Designing a nanobody against a Dyadobacter sediminis PqqD family protein

The site on this PqqD family protein from Dyadobacter sediminis posed a mixed chemical problem. An exposed strand offered backbone hydrogen-bonding groups, while the helix beside it set acidic side chains among hydrophobic ones. A binder had to cover the greasy surface without leaving the polar groups unpartnered. All structures and binding effects described here came from computation, and none from experiment.

Target sequence: MTTYSLKKQDLVHSTFGETSLWMIKENGHIVELNESAQFIIDLLSQQNQTADSILAAVCAEYDVAASECQSDVTQTIDDLVMAGLLDVC

Starting nanobody: QVQLQESGGGLVQAGGSLRLSCAASGNIRNIGEMGWYRQAPGKEREFVAGIEDGITDYADSVKGRFTISRDNAKNTVYLQMNSLKPEDTAVYYCAAYFRSRNISYWGQGTQVTVSS

Modelled complex:
Amino acid sequence: MTTYSLKKQDLVHSTFGETSLWMIKENGHIVELNESAQFIIDLLSQQNQTADSILAAVCAEYDVAASECQSDVTQTIDDLVMAGLLDVC
Amino acid sequence: QVQLQESGGGLVQAGGSLRLSCAASGNIRNIGEMGWYRQAPGKEREFVAGIEDGITDYADSVKGRFTISRDNAKNTVYLQMNSLKPEDTAVYYCAAYFRSRNISYWGQGTQVTVSS
């Protein structure tokens, strides 16, 4: 079962209004997240998550069926891993 | 993670030209659009130019003066800036949007200063 964790030790976080800015410590680059990506990061700030638990939370928050958002959620998780915000366990 | 290396900024007289470069490396498979934004002191960051799959877009204030291009073999985008004006003075940021558009990745910026 794949779990994801937020790479807190590699990041500097700042909240600016409703938008979170994440700086990668290694290179100083900024990652900006839209609302739904930030929601996923907020879940992971609380505890590690599986893809299924992230999907369930997103569907509940935005009141959509899993079949309608699964592809987008999966892609967003992959993007967050590629951007260096998440580890895969 | 993604690395964005900006270069080509500097000081130039009005009417002059500069060419900015942004080389992307690392985990770049998920990147779709790349482009340039700029921010002058005390102002909000504004879109300058973007390119995705050969399709370009420009802010009205730079159309006809700036040209964006991409070298896919080098994963590098360029901004050719001609007929520069003092109001073009800003920090120019390379931006990379992931295909989902939920996430954007931003370089540290390069200063462009256009003197009268």

Residues are numbered sequentially along each chain, not by an antibody scheme. In the starting model, the end of the binder's CDR3 and the adjoining framework paired with the target strand at I30 and E32, while CDR1 and the rest of CDR3 reached the helix around D79 and M82. Each candidate was built on the best design so far, the incumbent, and compared with it.

1. The first candidate carried Y105L in CDR3, where the tyrosine had rested against target I24, H29, V31 and A83. The modelled interface improved, making this the incumbent. Leucine kept only H29, but binder Q1, N30 and S100 gained packing against target G84, M82 and Q75 respectively, while binder Q3 lost its hydrogen bond to target N27. The smaller side chain may have let the nanobody settle more comfortably against the helix.

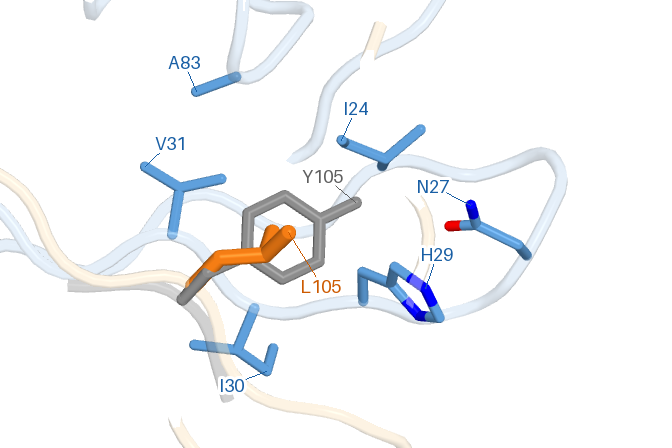
Y105L near target I24, H29, V31 and A83, with the old side chain in gray, the new one in orange and target residues in blue. In every panel, a dashed line is a polar contact in that particular model; only those that persist from model to model count as bonds in the text.

2. R29N replaced a CDR1 arginine that formed a salt bridge with target D78 in the incumbent. Predicted affinity was essentially unchanged, and the incumbent stayed. The asparagine found no lasting partner, which suggested that the salt bridge was worth little, as is common for charge pairs open to water.

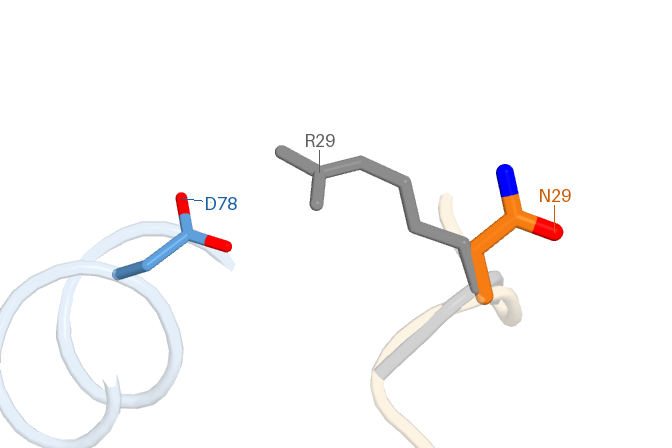
R29N beside target D78.

3. S100T, S104E and L105P were made together in CDR3. S100 had packed against target Q75 and hydrogen-bonded to D79, S104 had paired backbones with target E32, and L105 had touched target H29. The candidate scored far below the incumbent and was dropped. It had no reliable binding mode to inspect. Proline could have distorted the paired strand, glutamate could have repelled E32, or threonine could have crowded the helix, but their effects could not be separated.

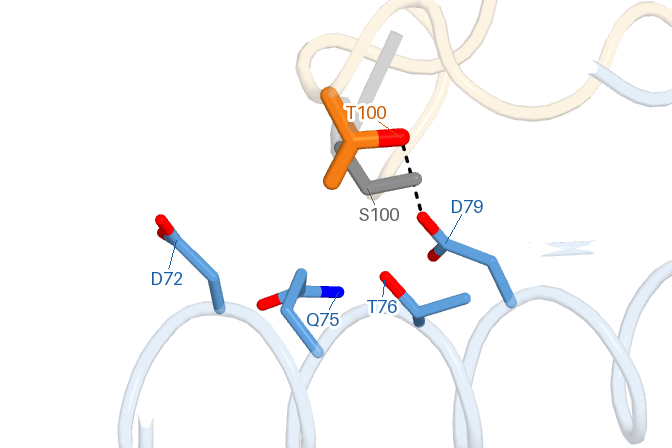
S100T with target D72, Q75, T76 and D79.

4. R29E reversed the charge of the binder arginine that paired with target D78. The predicted effect was negligible, so arginine remained. The glutamate made no persistent contact, and this tolerance of an acid near D78 implied that the side chain could simply turn toward solvent.

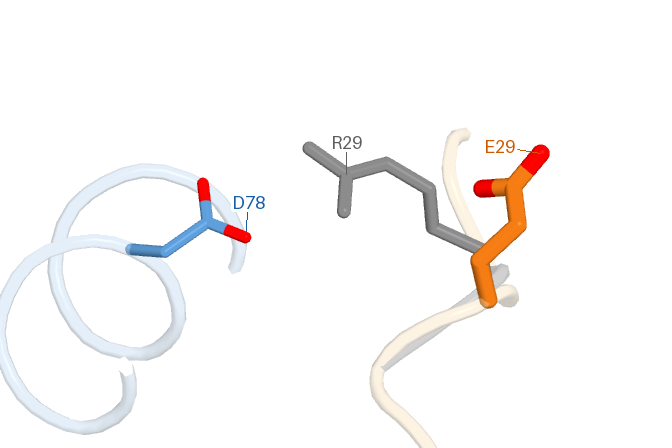
R29E beside target D78.

5. This candidate combined R29H, F98V and S100Y. Binder R29 had paired with target D78, F98 had covered target D79, M82 and A83, and S100 had engaged target Q75 and D79. Predicted affinity decreased sharply, and the mutations were discarded. The model gave no dependable placement for the nanobody. Given the tolerance at position 29, the likelier causes were the loss of the aromatic ring at 98, the added bulk at 100, or both.

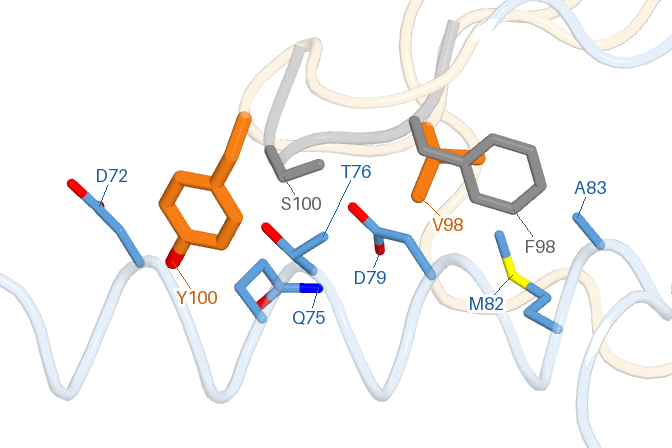
F98V and S100Y with target Q75, T76, D79, M82 and A83.

6. S104T added a methyl group to the CDR3 residue whose backbone paired with target E32. The candidate scored above the incumbent and replaced it. Threonine made the same backbone pairing and nothing new, so contacts did not explain the gain. Beta-branched residues favor extended conformations, and threonine may have steadied this segment as a strand.

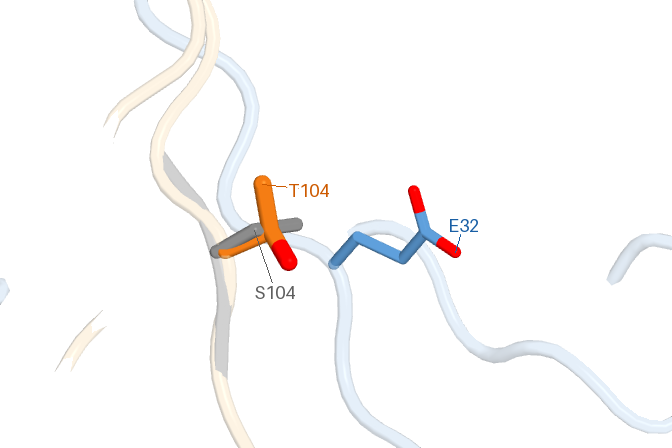
S104T opposite target E32.

7. G32D put an acid at a CDR1 position that had no regular contact with the target. The modelled interface neither improved nor deteriorated appreciably, and glycine was kept. The aspartate also stayed clear of the target. Binder R99 picked up packing against target Q75, without evident benefit.

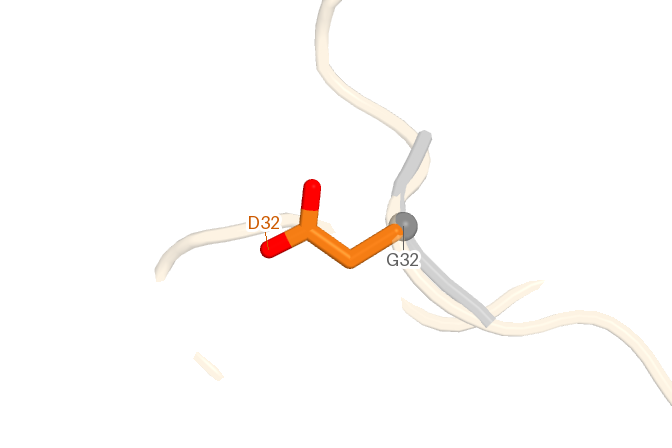
G32D, with no target residue near enough to draw.

8. R29I returned to the CDR1 arginine, which in the current incumbent no longer held a steady contact with the target. The candidate scored level with the incumbent and was not adopted. Isoleucine made no lasting contact either, consistent with a position at the margin of the interface.

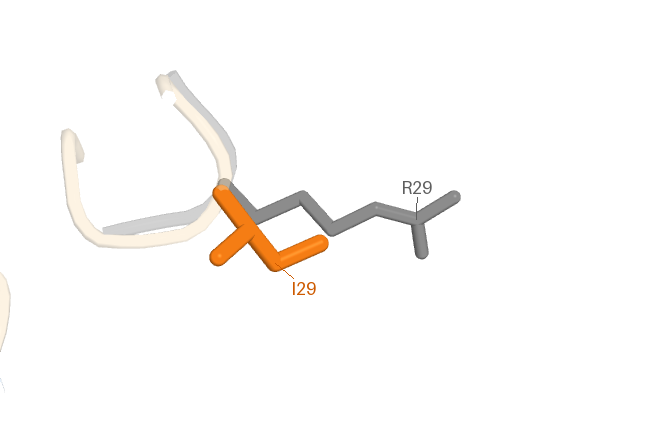
R29I, with no target residue within drawing range.

9. R29I was then combined with Y97D and I103V in CDR3. Neither R29 nor Y97 had consistently touched the target, whereas I103 had packed against target L33, D79 and L80, between strand and helix. Predicted affinity increased, and all three mutations passed into the new incumbent. Valine kept the same partners, and I29 and D97 remained out of contact, so the contacts offered no explanation. Since R29I alone had been neutral, a better fit of valine or an indirect effect of D97 on the loop seemed more likely, though neither was isolated.

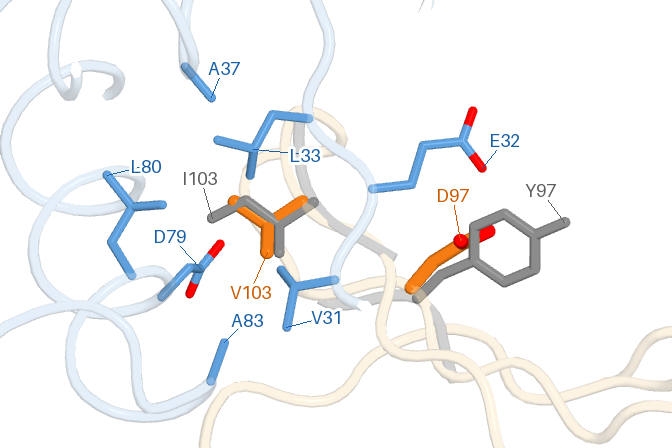
I103V and Y97D, with target residues including L33, D79 and L80.

10. N27P in CDR1 came with F98Y and S100K in CDR3. Binder N27 had touched target M82, F98 had covered target D79, M82 and A83, and S100 had packed against target Q75 and T76 while hydrogen-bonding to D79. The modelled interface deteriorated badly, and the incumbent stood. Proline still touched M82, but tyrosine retained only D79. Lysine kept Q75 and reached target D72 for a salt bridge, giving up the bonds to D79. Binder N102 gained a hydrogen bond to D79 but loosened its hold on target N34, V103 lost D79, and Q108 met target G28. The loop appeared to have shifted on the helix, and the new contacts did not make up for it.

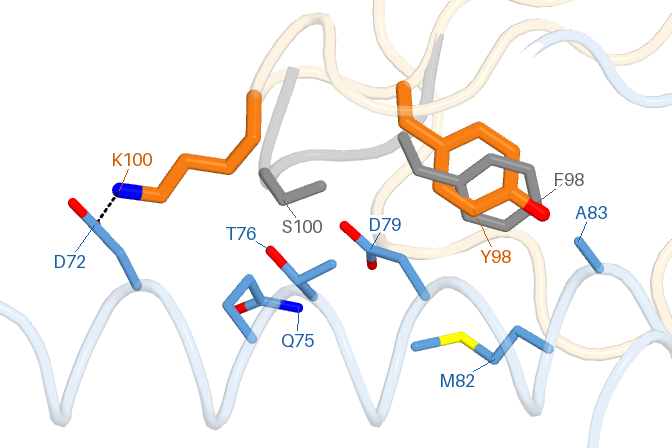
S100K and F98Y with target D72, Q75, D79, M82 and A83.

11. N27H changed only the CDR1 asparagine lying against target M82. Predicted affinity held steady, and asparagine stayed. Histidine packed against the same methionine, so this contact seemed undemanding about the side chain that supplied it.

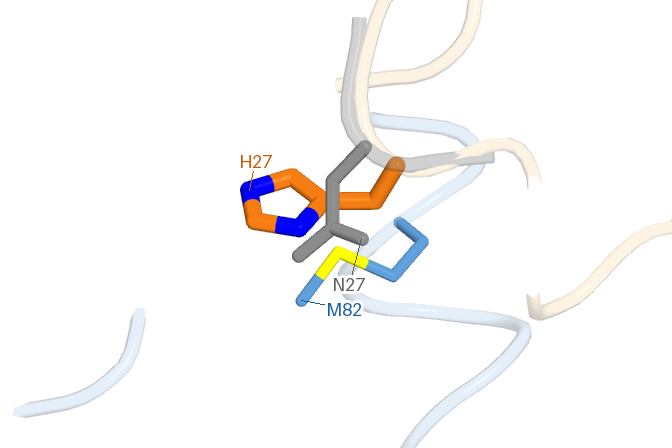
N27H beside target M82.

12. F98V, R99L and S100T altered consecutive CDR3 residues. F98 had lain over target D79, M82 and A83, R99 against Q75, and S100 against Q75 and T76, with backbone and side-chain hydrogen bonds to D79. The predicted effect was strongly negative, and none was kept. Valine touched only D79, leucine had no steady partner, and threonine kept Q75 and the side-chain bond to D79 but lost T76 and the backbone bond. Binder N27 came off M82, and V103 came off D79 and L80. Meanwhile binder L105 gained target V31 and A83, and Q3 gained target H29. The nanobody seemed to have tilted away from the helix, although no single mutation could be blamed.

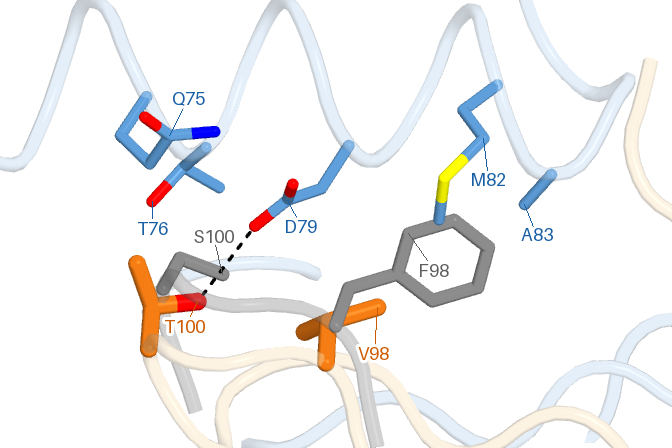
S100T and F98V with target Q75, T76, D79, M82 and A83.

13. R99S shortened the CDR3 arginine that packed against target Q75. The score stayed close to that of the incumbent, which was retained. Serine still touched Q75, and its backbone hydrogen-bonded to target D79. The positive charge appeared dispensable despite the acidic helix nearby.

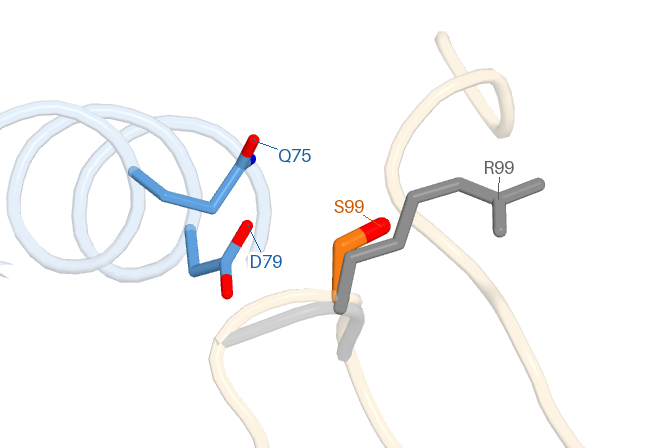
R99S with target Q75 and D79.

14. This candidate joined N30R in CDR1 to N102Q and T104I in CDR3. Binder N30 had hydrogen-bonded to target D79 and the D78 backbone and touched M82. N102 had paired backbones with target N34 and hydrogen-bonded to N34 and T76, and T104 had paired with target E32. The net predicted effect was neutral, leaving the incumbent in place. Arginine formed a salt bridge with D79, engaged Q75 and kept M82, but lost D78. Glutamine held N34 and traded the T76 hydrogen bond for one to target S36, and isoleucine added packing against E32. Both backbone pairings survived, which may explain the tolerance, though gains and losses could also have cancelled.

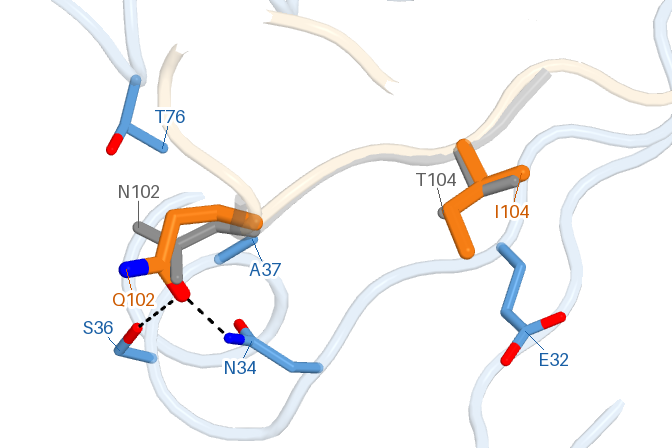
N102Q and T104I with target E32, N34, S36 and T76.

15. R99Q placed a neutral amide where the binder's arginine lay against target Q75. No meaningful change in affinity was predicted, and arginine was kept. Glutamine preserved the packing, as serine had, again suggesting that neither length nor charge mattered much here.

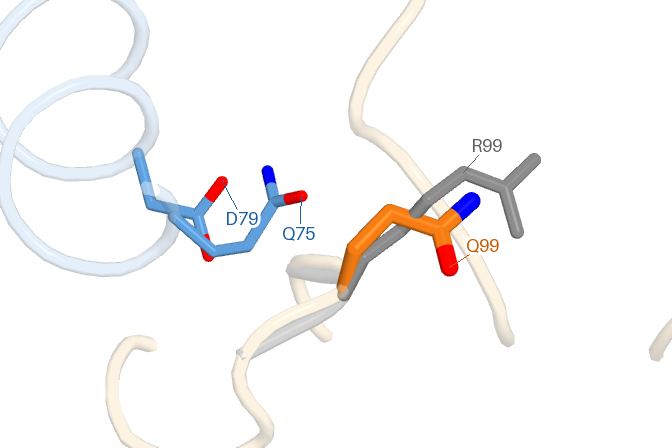
R99Q with target Q75 and D79.

16. N102D charged the CDR3 asparagine that paired backbones with target N34 and hydrogen-bonded to N34 and T76. This candidate scored about even with the incumbent and did not displace it. Aspartate kept those bonds and also packed against T76. With nearly the same shape, it could presumably accept hydrogen bonds from the same neutral partners.

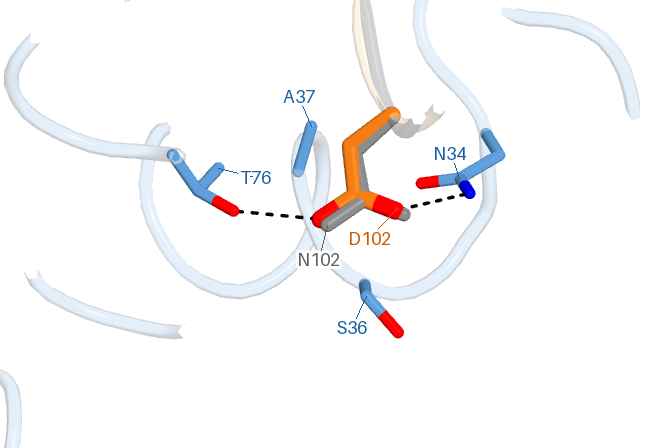
N102D with target N34, S36, A37 and T76.

17. V103R introduced a long, charged side chain where the binder's valine nestled against target L33, D79 and L80. Predicted affinity decreased steeply, and valine stayed. No convincing complex emerged. Although D79 offered a countercharge, the largely hydrophobic recess that had accepted isoleucine and valine probably could not house an arginine.

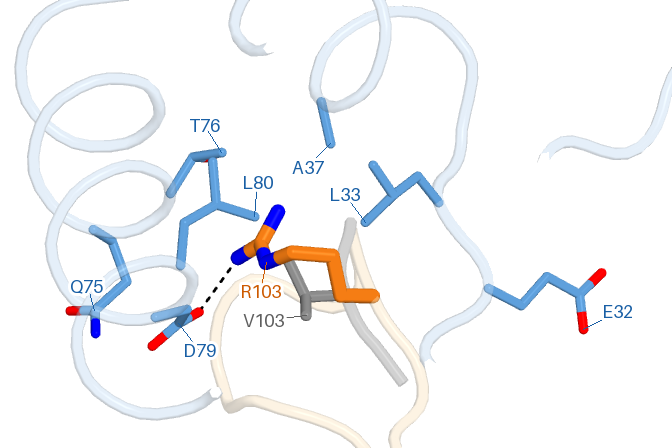
V103R with target residues including L33, D79 and L80.

18. T104I, this time alone, replaced the binder threonine paired with target E32. The modelled interface was about as good as before, and threonine was retained. Isoleucine preserved the backbone pairing and added packing against E32. Its parity with threonine fitted the idea that beta branching mattered more than the hydroxyl.

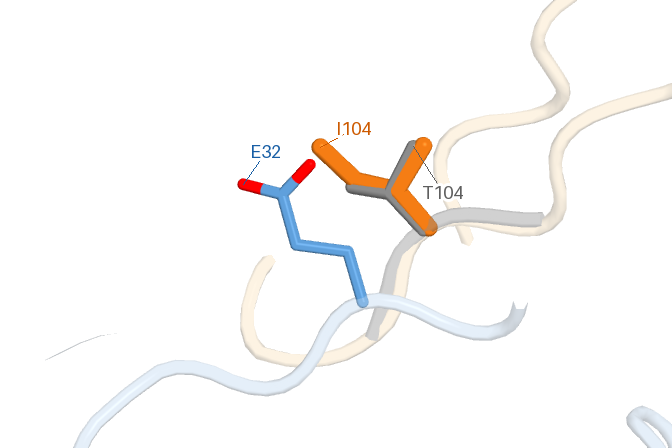
T104I opposite target E32.

The best design overall was candidate 9, which carried R29I, Y97D, I103V, S104T and Y105L. It scored far above the starting nanobody, and its interface was modelled with confidence.

Final nanobody: QVQLQESGGGLVQAGGSLRLSCAASGNIINIGEMGWYRQAPGKEREFVAGIEDGITDYADSVKGRFTISRDNAKNTVYLQMNSLKPEDTAVYYCAADFRSRNVTLWGQGTQVTVSS

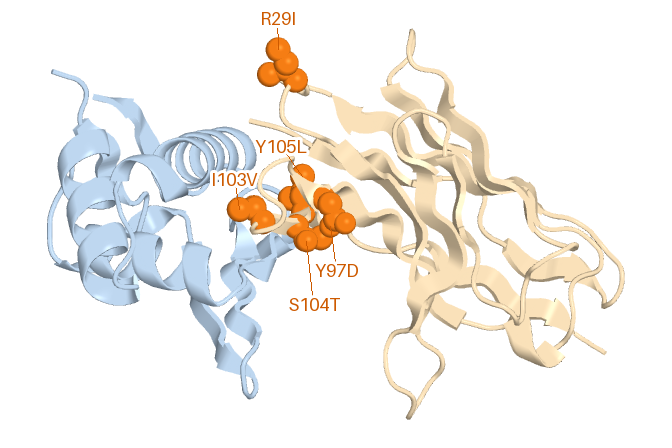
The final complex, with the target in pale blue, the binder in pale orange and side chains that differ from the start as orange spheres.

For this target, the predictions favor a binder that pairs with the exposed strand while staying seated on the helix. The pairing ran from binder W106, T104 and N102 to target I30, E32 and N34. Position 104 did best with a beta-branched residue, 105 preferred leucine to tyrosine, and 102 accepted asparagine or aspartate. Position 103 called for a compact aliphatic side chain against target L33 and L80. On the helix, the best models kept phenylalanine at 98 over target M82 and A83, with serine at 100 and asparagine at 30 hydrogen-bonding to D79. Binder positions 27, 29, 32 and 99 tolerated the single substitutions tried.

The predictions argue against arginine at 103 and give no support to adding salt bridges merely because the helix is acidic. Replacing F98 or S100, or putting proline into the paired strand, also looks risky, although those mutations were only seen in combinations.